# A nanobody against a YdcF family protein

## The starting design

The target was a YdcF family protein from Pseudomonadota, possibly a single domain of it.

Target sequence: MAIYLIIFGAAVRADGSASPSLARRVDGAWRYALAQPGAVRFLATGGVGRHGPAEALVMRDLLLARGCDEQLILLETQAGDTLESVVRCERILAGLTDIELVAVCTSGYHQYRCALLLRLLGYRVALPAMPADRPFLGGFTWGRYVAKECLALPYDVLLLLLFKLGRGLRRR

Starting nanobody (VHH): DVQLVESGGGLVQPGGSLRLSCAASESILKKPALAWYRQGPGEQRELVAVIDGRGEAQYADSVKGRFTISRDNAKNMVYLLMSNLRPEDTAVYYCNRFALEPWGQGTQVTVSS

Here is the predicted structure of the unmutated complex.
């Protein structure tokens, strides 16, 4: 049984390096993993945003630089948004039999939306403490991001419920 | 393709010191994150200390101030220096990479007066 740390992508810079936000997400995930007494696995999710390469590949390279064994890293490299990340990650997780719980590793303002979507898909979810974003974003920008999360949450919940309904109908 | 072999265990008196060694068979250009775990009689395996590829270390509260994890990348070795040992430190000690199977044989540490 293992804890699966899902790391949600953020911006990649024009030179292909991680943005500060992306790097903070990986750092928070790494520190949480180091504190776990049992088995851990990583699932990096995120496709190509404004700049390549895929966010998941940048996160993999950051994990490798910290000394993570490559066989512990699963990749989801196609998602363009949060809901797509959750759905695509669920497809990967559904093929696994050793999941104890899923840890949501993303910016704090984003964490609750990701967690709710994963709980609706039936996973036990942990919310690790992540490096704070507000000092780096400023209060106004941080408030805008929180507001965006509040608006996106009900929309994504509705779409996920429709997706689950469609899956149930196809299985019949 | 890294093999991890634990050694350096033994019998010590309370208050004594012991250095455990974890030999990595081959460094593949990376500084692998390695951790020491221990399992006492009838207990679950617990994390003791971890050192990452940047040399950052973390410790379980029960061993803070007494144990020191370190690495020697030239020799592909990670060490656990255990000082001021107590009877409750008696366990089989394992070196691993985030509890990746398979586990090594471990090395027995026994602290007894």
């Amino acid at each position: 049984m293992a804890i699966y740390l899902i790391i949600f992508g953020a911006a990649v810079r024009a030179d292909g390096s991680a943005s500060p936000s992306l790097a903070r997400r990986v750092d928070g995930a790494w520190r949480y993993a180091l504190a776990q007494p049992g088995a851990v696995r990583f699932l990096a999710t995120g496709g190509v945003g404004r700049h390549g390469p895929a966010e998941a590949l940048v996160m993999r390279d950051l994990l490798l630089a910290r000394g993570c064994d490559e066989q512990l890293i699963l990749l989801e490299t196609q998602a363009g948004d949060t809901l797509e990340s959750v759905v695509r990650c669920e497809r990967i997780l559904a093929g696994l039999t050793d999941i104890e719980l899923v840890a949501v590793c993303t910016s704090g303002y984003h964490q609750y939306r990701c967690a709710l979507l994963l709980r609706l898909l039936g996973y036990r979810v942990a919310l690790p403490a992540m490096p704070a974003d507000r000092p780096f974003l400023g209060g106004f920008t941080w408030g805008r991001y929180v507001a965006k999360e509040c608006l996106a949450l009900p929309y994504d919940v509705l779409l996920l419920l429709l997706f689950k309904l469609g899956r149930g109908l196809r299985r019949r | 393709d890294v093999q991890l072999v634990e050694s350096g265990g033994g019998l010590v008196q309370p208050g004594g010191s012991l250095r455990l060694s974890c030999a990595a068979s081959e460094s593949i250009l990376k500084k692998p994150a390695l951790a020491w775990y221990r399992q006492g009689p009838g207990e679950q395996r617990e994390l003791v200390a971890v050192i990452d590829g940047r040399g950052e270390a973390q410790y379980a509260d029960s061993v803070k101030g007494r144990f020191t994890i370190s690495r020697d990348n030239a020799k592909n070795m990670v060490y656990l220096l255990m000082s001021n040992l107590r009877p409750e430190d008696t366990a089989v000690y394992y070196c691993n990479r985030f509890a990746l199977e398979p586990w090594g044989q471990g090395t027995q540490v026994t602290v007894s007066s």

Residues are numbered sequentially along each chain, not by an antibody scheme. Every structure and verdict here was a computer prediction, with nothing measured at the bench.

The nanobody sat against a largely helical patch. Its CDR2 faced the target's Arg31 and Arg66, while CDR1 touched the target's Trp30 and Gly67. From CDR3, Phe98 lay among nonpolar target side chains and Arg97 paired with the target's Asp69. This design served as the first lead, and each candidate was built from the current lead.

## CDR2 and the target's arginines

The first candidate carried p.Glu56Gln, replacing a glutamate that formed salt bridges with the target's Arg31 and Arg66. Versus the current lead, it was predicted to be a far weaker binder. Gln56 made no steady contact, and the binder's Ala99 lost the target's Gly38. Glutamine has glutamate's length without its charge, so the charge probably mattered.

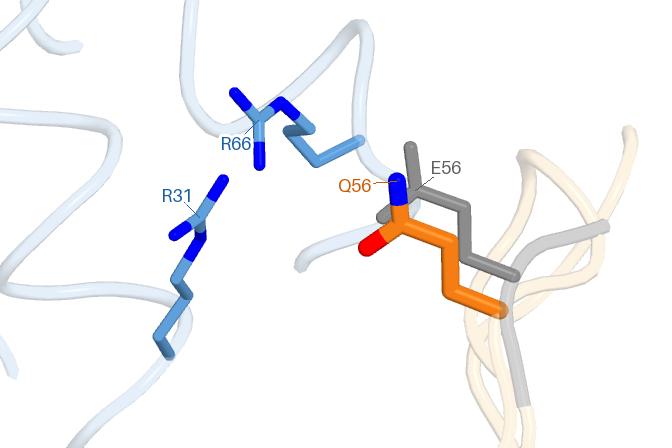
The p.Glu56Gln site, with the old side chain in gray, the new one in orange, and target residues Arg31 and Arg66 in blue. Here and below, any dashes link polar atoms that lie close in one sampled model; the description keeps to bonds found in a majority of the models.

The next candidate combined p.Asp52Tyr and p.Leu100His. Asp52 had hydrogen-bonded to and rested against the target's Trp30 and formed a salt bridge with its Arg66; Leu100 had touched the target's Gln71. Following these mutations, binding was expected to be much worse. No reliable pose emerged. Losing the salt bridge was a plausible cause, but the two changes could not be separated.

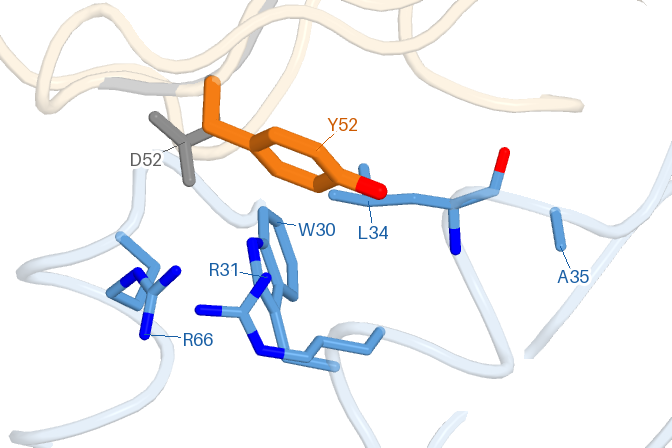
The p.Asp52Tyr variant laid onto the earlier design's pose, near target Trp30, Leu34 and Arg66.

Then came p.Val50Tyr with p.Gly53Ala. Val50 had leaned on the target's Leu34, and Gly53 had shared a backbone hydrogen bond with its Arg66. I'd call the pair a heavy loser for predicted binding. The complex could not be placed with confidence. Both mutations added bulk, so crowding was possible at either site.

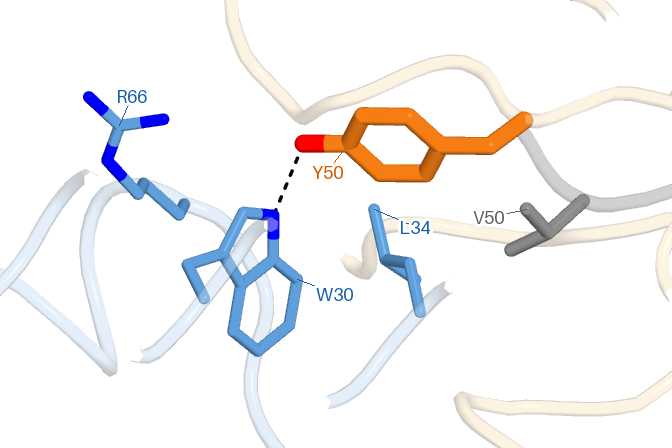
The p.Val50Tyr site beside target Trp30, Leu34 and Arg66.

## CDR1 and the edge of CDR3

The mutation p.Ala33Glu changed a binder alanine that nestled against the target's Trp30 and Gly67, with a backbone hydrogen bond to the latter. The computed verdict was strongly destabilizing for binding. No dependable pose was found. A long, charged side chain probably could not fit where a methyl group had sat.

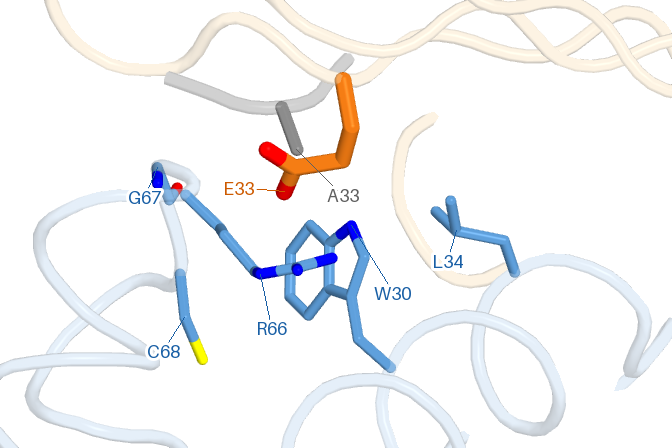
The p.Ala33Glu site among target Trp30, Arg66 and Gly67.

In CDR3, p.Ala99Ser altered a residue touching the target's Gly38 and Ala39. Against the current lead, this candidate was modelled as the weaker binder. Ser99 kept only the Ala39 contact, and its hydroxyl gained no hydrogen bond to the target, perhaps leaving the added polarity uncompensated.

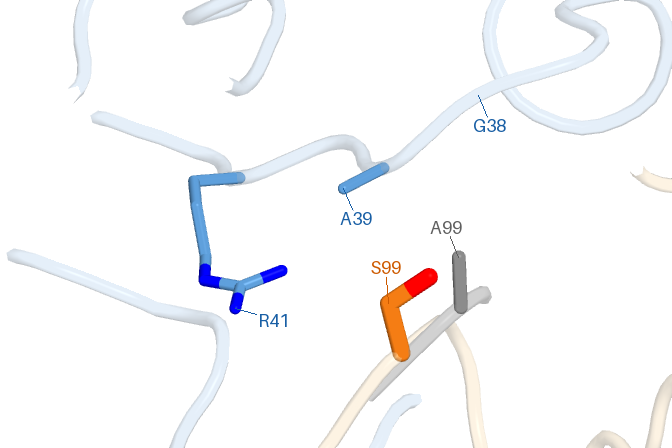
The p.Ala99Ser site next to target Gly38, Ala39 and Arg41.

## Positions 56 and 58 and their neighbours

With p.Glu56Ser, the glutamate bridging the target's Arg31 and Arg66 became a serine. Afterwards, the target was predicted to be bound far less well. The pose was uncertain, but a short, neutral side chain could hardly have replaced either salt bridge.

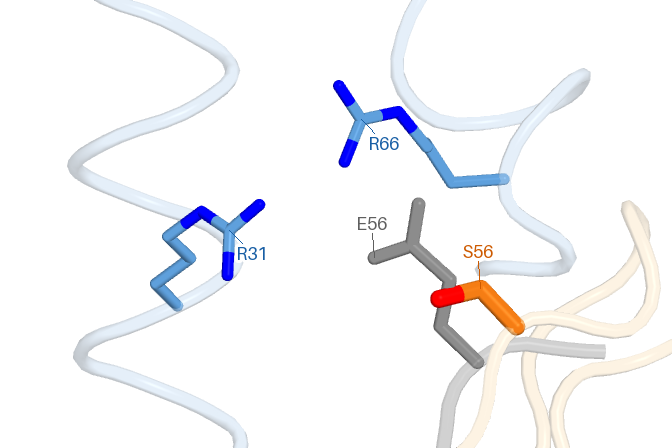
The p.Glu56Ser site facing target Arg31 and Arg66.

Another candidate joined p.Gly53Thr, at the backbone link to the target's Arg66, with p.Glu56Gly, at the same two salt bridges. I'd count it a large predicted loss. It gave no trustworthy pose. Removing Glu56 might have been enough, judging by the earlier single mutations, so threonine's effect remained unknown.

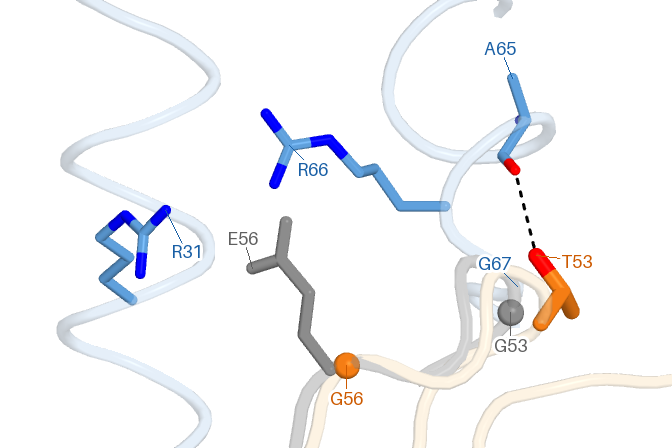
The p.Gly53Thr and p.Glu56Gly sites near target Arg31, Arg66 and Gly67.

Next, p.Glu56Gly was paired with p.Phe98Asn. Besides the arginine-bridging glutamate, this replaced a ring that contacted the target's Trp30, Ala33, Leu34, Val40 and Leu72. The prediction was sharply destabilizing for binding, and no convincing pose formed. Small, polar asparagine seemed ill suited to that greasy pocket, though the missing glutamate confounded the comparison.

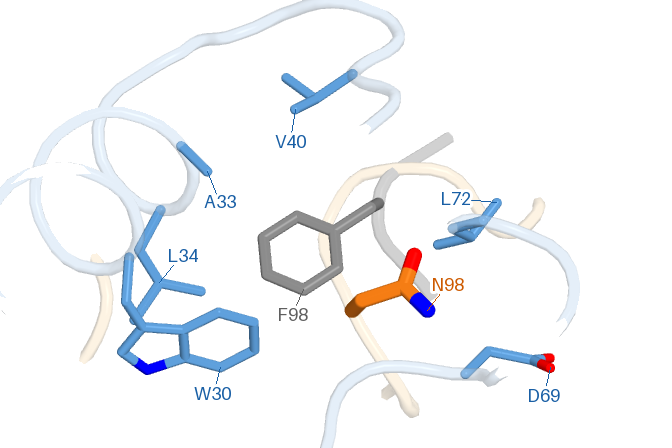
The p.Phe98Asn site among target Trp30, Ala33, Leu34, Val40 and Leu72.

The mutation p.Glu56Asp shortened the acid paired with the target's Arg31 and Arg66 by one carbon. Versus the current lead, it was probably the weaker binder, although the predicted drop was smaller than with glutamine or serine. Asp56 held no steady contact; the binder's Phe98 also lost target Ala33, and Ala99 lost target Gly38. The position apparently needed reach as well as charge.

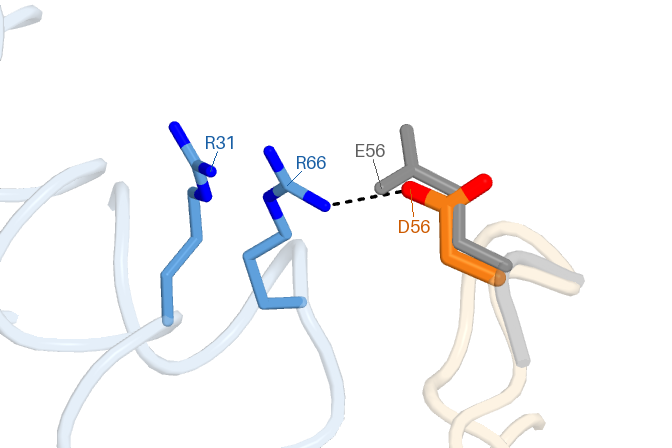
The p.Glu56Asp site opposite target Arg31 and Arg66.

Nearby, p.Gln58Asn shortened an amide that rested on the target's Leu34. Following this mutation, the target was expected to be bound better, and the candidate became the current lead. Asn58 kept that contact and added a hydrogen bond to the Leu34 backbone, which the shorter amide may have been better placed to make. The binder's Leu100 gained target Leu72. The contacts with target Ala33 and Gly38 vanished here too, suggesting that neither was essential.

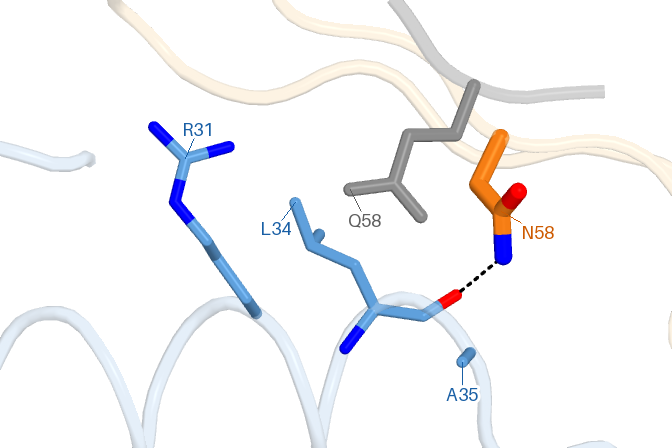
The p.Gln58Asn site beside target Arg31, Leu34 and Ala35.

## Around the target's Arg66 and Asp69

On the lead carrying Asn58, p.Gly53Leu added a side chain where glycine had made a backbone hydrogen bond to the target's Arg66. I'd call it a big loser for modelled binding. Leu53 kept the bond and touched target Gly67, while the binder's Phe98 lost target Leu72. These modest shifts did not explain so large a drop.

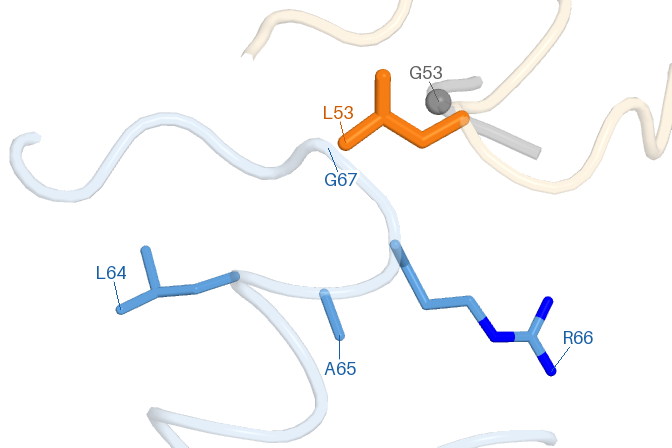
The p.Gly53Leu site along target Ala65, Arg66 and Gly67.

The mutation p.Asp52His replaced the aspartate that engaged both the target's Trp30 and its Arg66. The computed verdict was severely destabilizing for binding, with no well-defined pose. Histidine, like tyrosine earlier, was bulkier and lacked the negative charge, suggesting that a compact acid suited this spot.

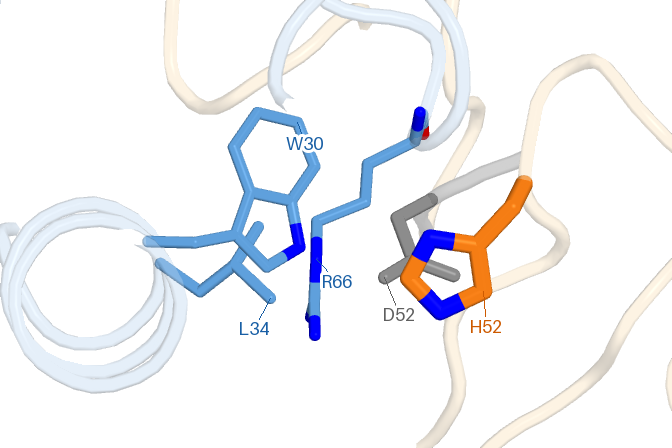
The p.Asp52His site near target Trp30, Leu34 and Arg66.

In CDR1, p.Pro32Tyr replaced a proline that only grazed the target's Gly67. Compared with the current lead, this was predicted to be the stronger binder, and it took over as lead. Tyr32 lay against the target's Asp69, plausibly covering surface that proline could not reach. The binder's Phe98 regained target Ala33 but lost Leu72, while Ala99 gained target Leu72 and Leu100 gained target Asp69. Arg97 stopped packing against that aspartate, and Asn58 lost its hydrogen bond, so the benefit may have involved a wider resettling.

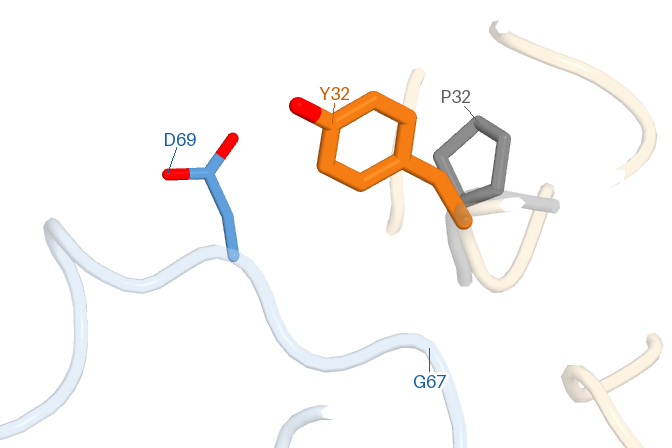
The p.Pro32Tyr site by target Gly67 and Asp69.

With Tyr32 and Asn58 in place, p.Arg54Tyr removed a positive charge that lay against the target's similarly charged Arg66. The target was expected to be bound about as well as before, so the lead kept Arg54. Tyr54 contacted target Ala65 and Arg66, and the binder's Asp52 packed against Arg66 too. Framework Leu47 moved from target Pro37 to Leu34, and Ala99 lost target Leu72. Any relief from repulsion was apparently small or offset.

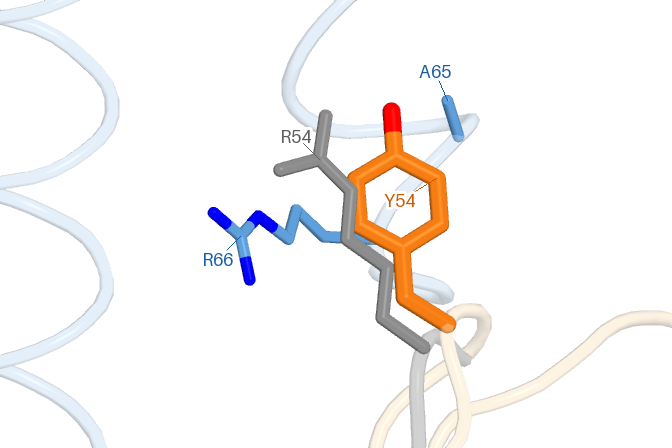
The p.Arg54Tyr site alongside target Ala65 and Arg66.

## The nonpolar pocket and the CDR2 turn

One candidate combined p.Gly53Leu with p.Phe98Trp. Gly53 had its backbone bond to the target's Arg66, and Phe98 at this stage touched the target's Trp30, Ala33, Leu34 and Val40. I'd call the pair a winner for predicted binding, and it became the current lead. Trp98 kept those contacts and also reached target Phe42 and Leu72. Leu53 retained the backbone bond and lay on target Arg66 and Gly67. The binder's Arg54 gained a salt bridge to target Asp27, Asp52 packed against target Arg66, and Asn58 reached target Ala35, while Leu47 and Ala99 lost contacts.

Fuller occupation of the pocket was an attractive explanation, since Leu53 alone had fared badly. However, that test preceded Tyr32, and Trp98 was never tried alone, so neither mutation could take sole credit.

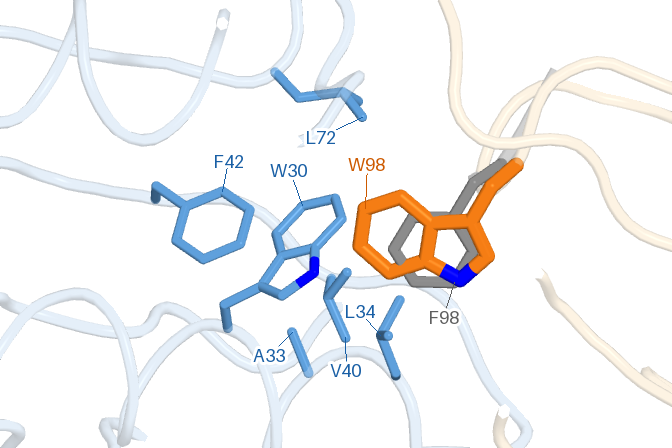
The p.Phe98Trp site among target Trp30, Ala33, Leu34, Val40, Phe42 and Leu72.

Then p.Arg54Asp was combined with p.Trp98Val. Arg54 had paired with the target's Asp27 while lying against its Arg66, and Trp98 had spanned the pocket. The computed verdict was strongly destabilizing for binding. Val98 touched only target Leu34, and Asp54 scarcely reached target Arg66. The binder's Asp52 and Asn58 each lost a packing contact, although Leu47 gained one. The emptied pocket and the lost salt bridge could both have contributed.

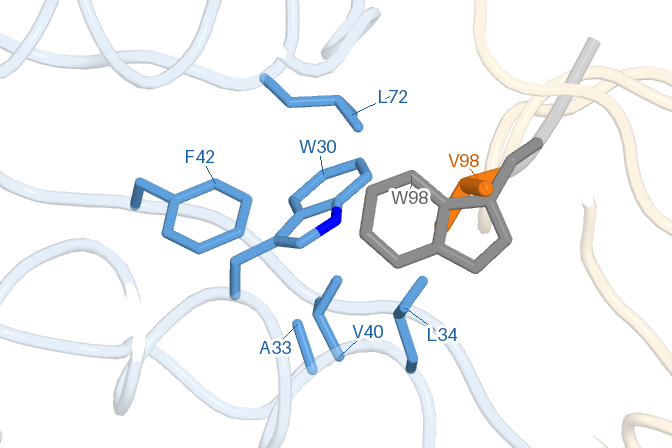
The p.Trp98Val site facing target Trp30, Leu34, Val40, Phe42 and Leu72.

## What this surface favored

The best design carried p.Pro32Tyr, p.Gly53Leu, p.Gln58Asn and p.Phe98Trp. It was predicted to bind far better than the starting nanobody, with a confidently modelled interface.

Final sequence: DVQLVESGGGLVQPGGSLRLSCAASESILKKYALAWYRQGPGEQRELVAVIDLRGEANYADSVKGRFTISRDNAKNMVYLLMSNLRPEDTAVYYCNRWALEPWGQGTQVTVSS

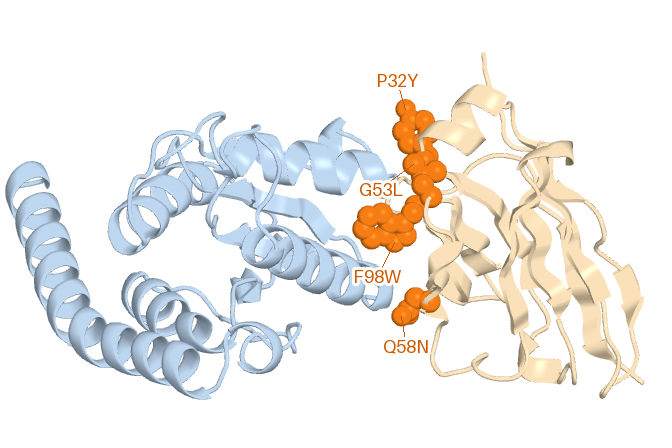
The whole final complex, with the target pale blue, the binder pale orange, and side chains that differ from the start as orange spheres.

The predictions favored a binder with two acids facing the target's arginines: a compact Asp52 beside Trp30 and Arg66, and a longer Glu56 reaching both Arg31 and Arg66. They also favored a large aromatic at binder position 98, in the pocket running from the target's Trp30 and Leu34 to its Phe42 and Leu72. Around this core, the preferred binder residues were a small Ala33 against target Gly67, Asn58 on target Leu34, and Tyr32 at target Asp69, where Arg97 also held a salt bridge. Binder position 54 tolerated arginine or tyrosine, whereas Leu53 was favored only alongside Tyr32 and Trp98.

The predictions argued against neutralizing or shortening the binder's Glu56, putting a ring at 52, placing a long acid at 33, or adding a hydroxyl at 99. Small residues at 98 and tyrosine at 50 also looked risky, although each was tested only with a second mutation.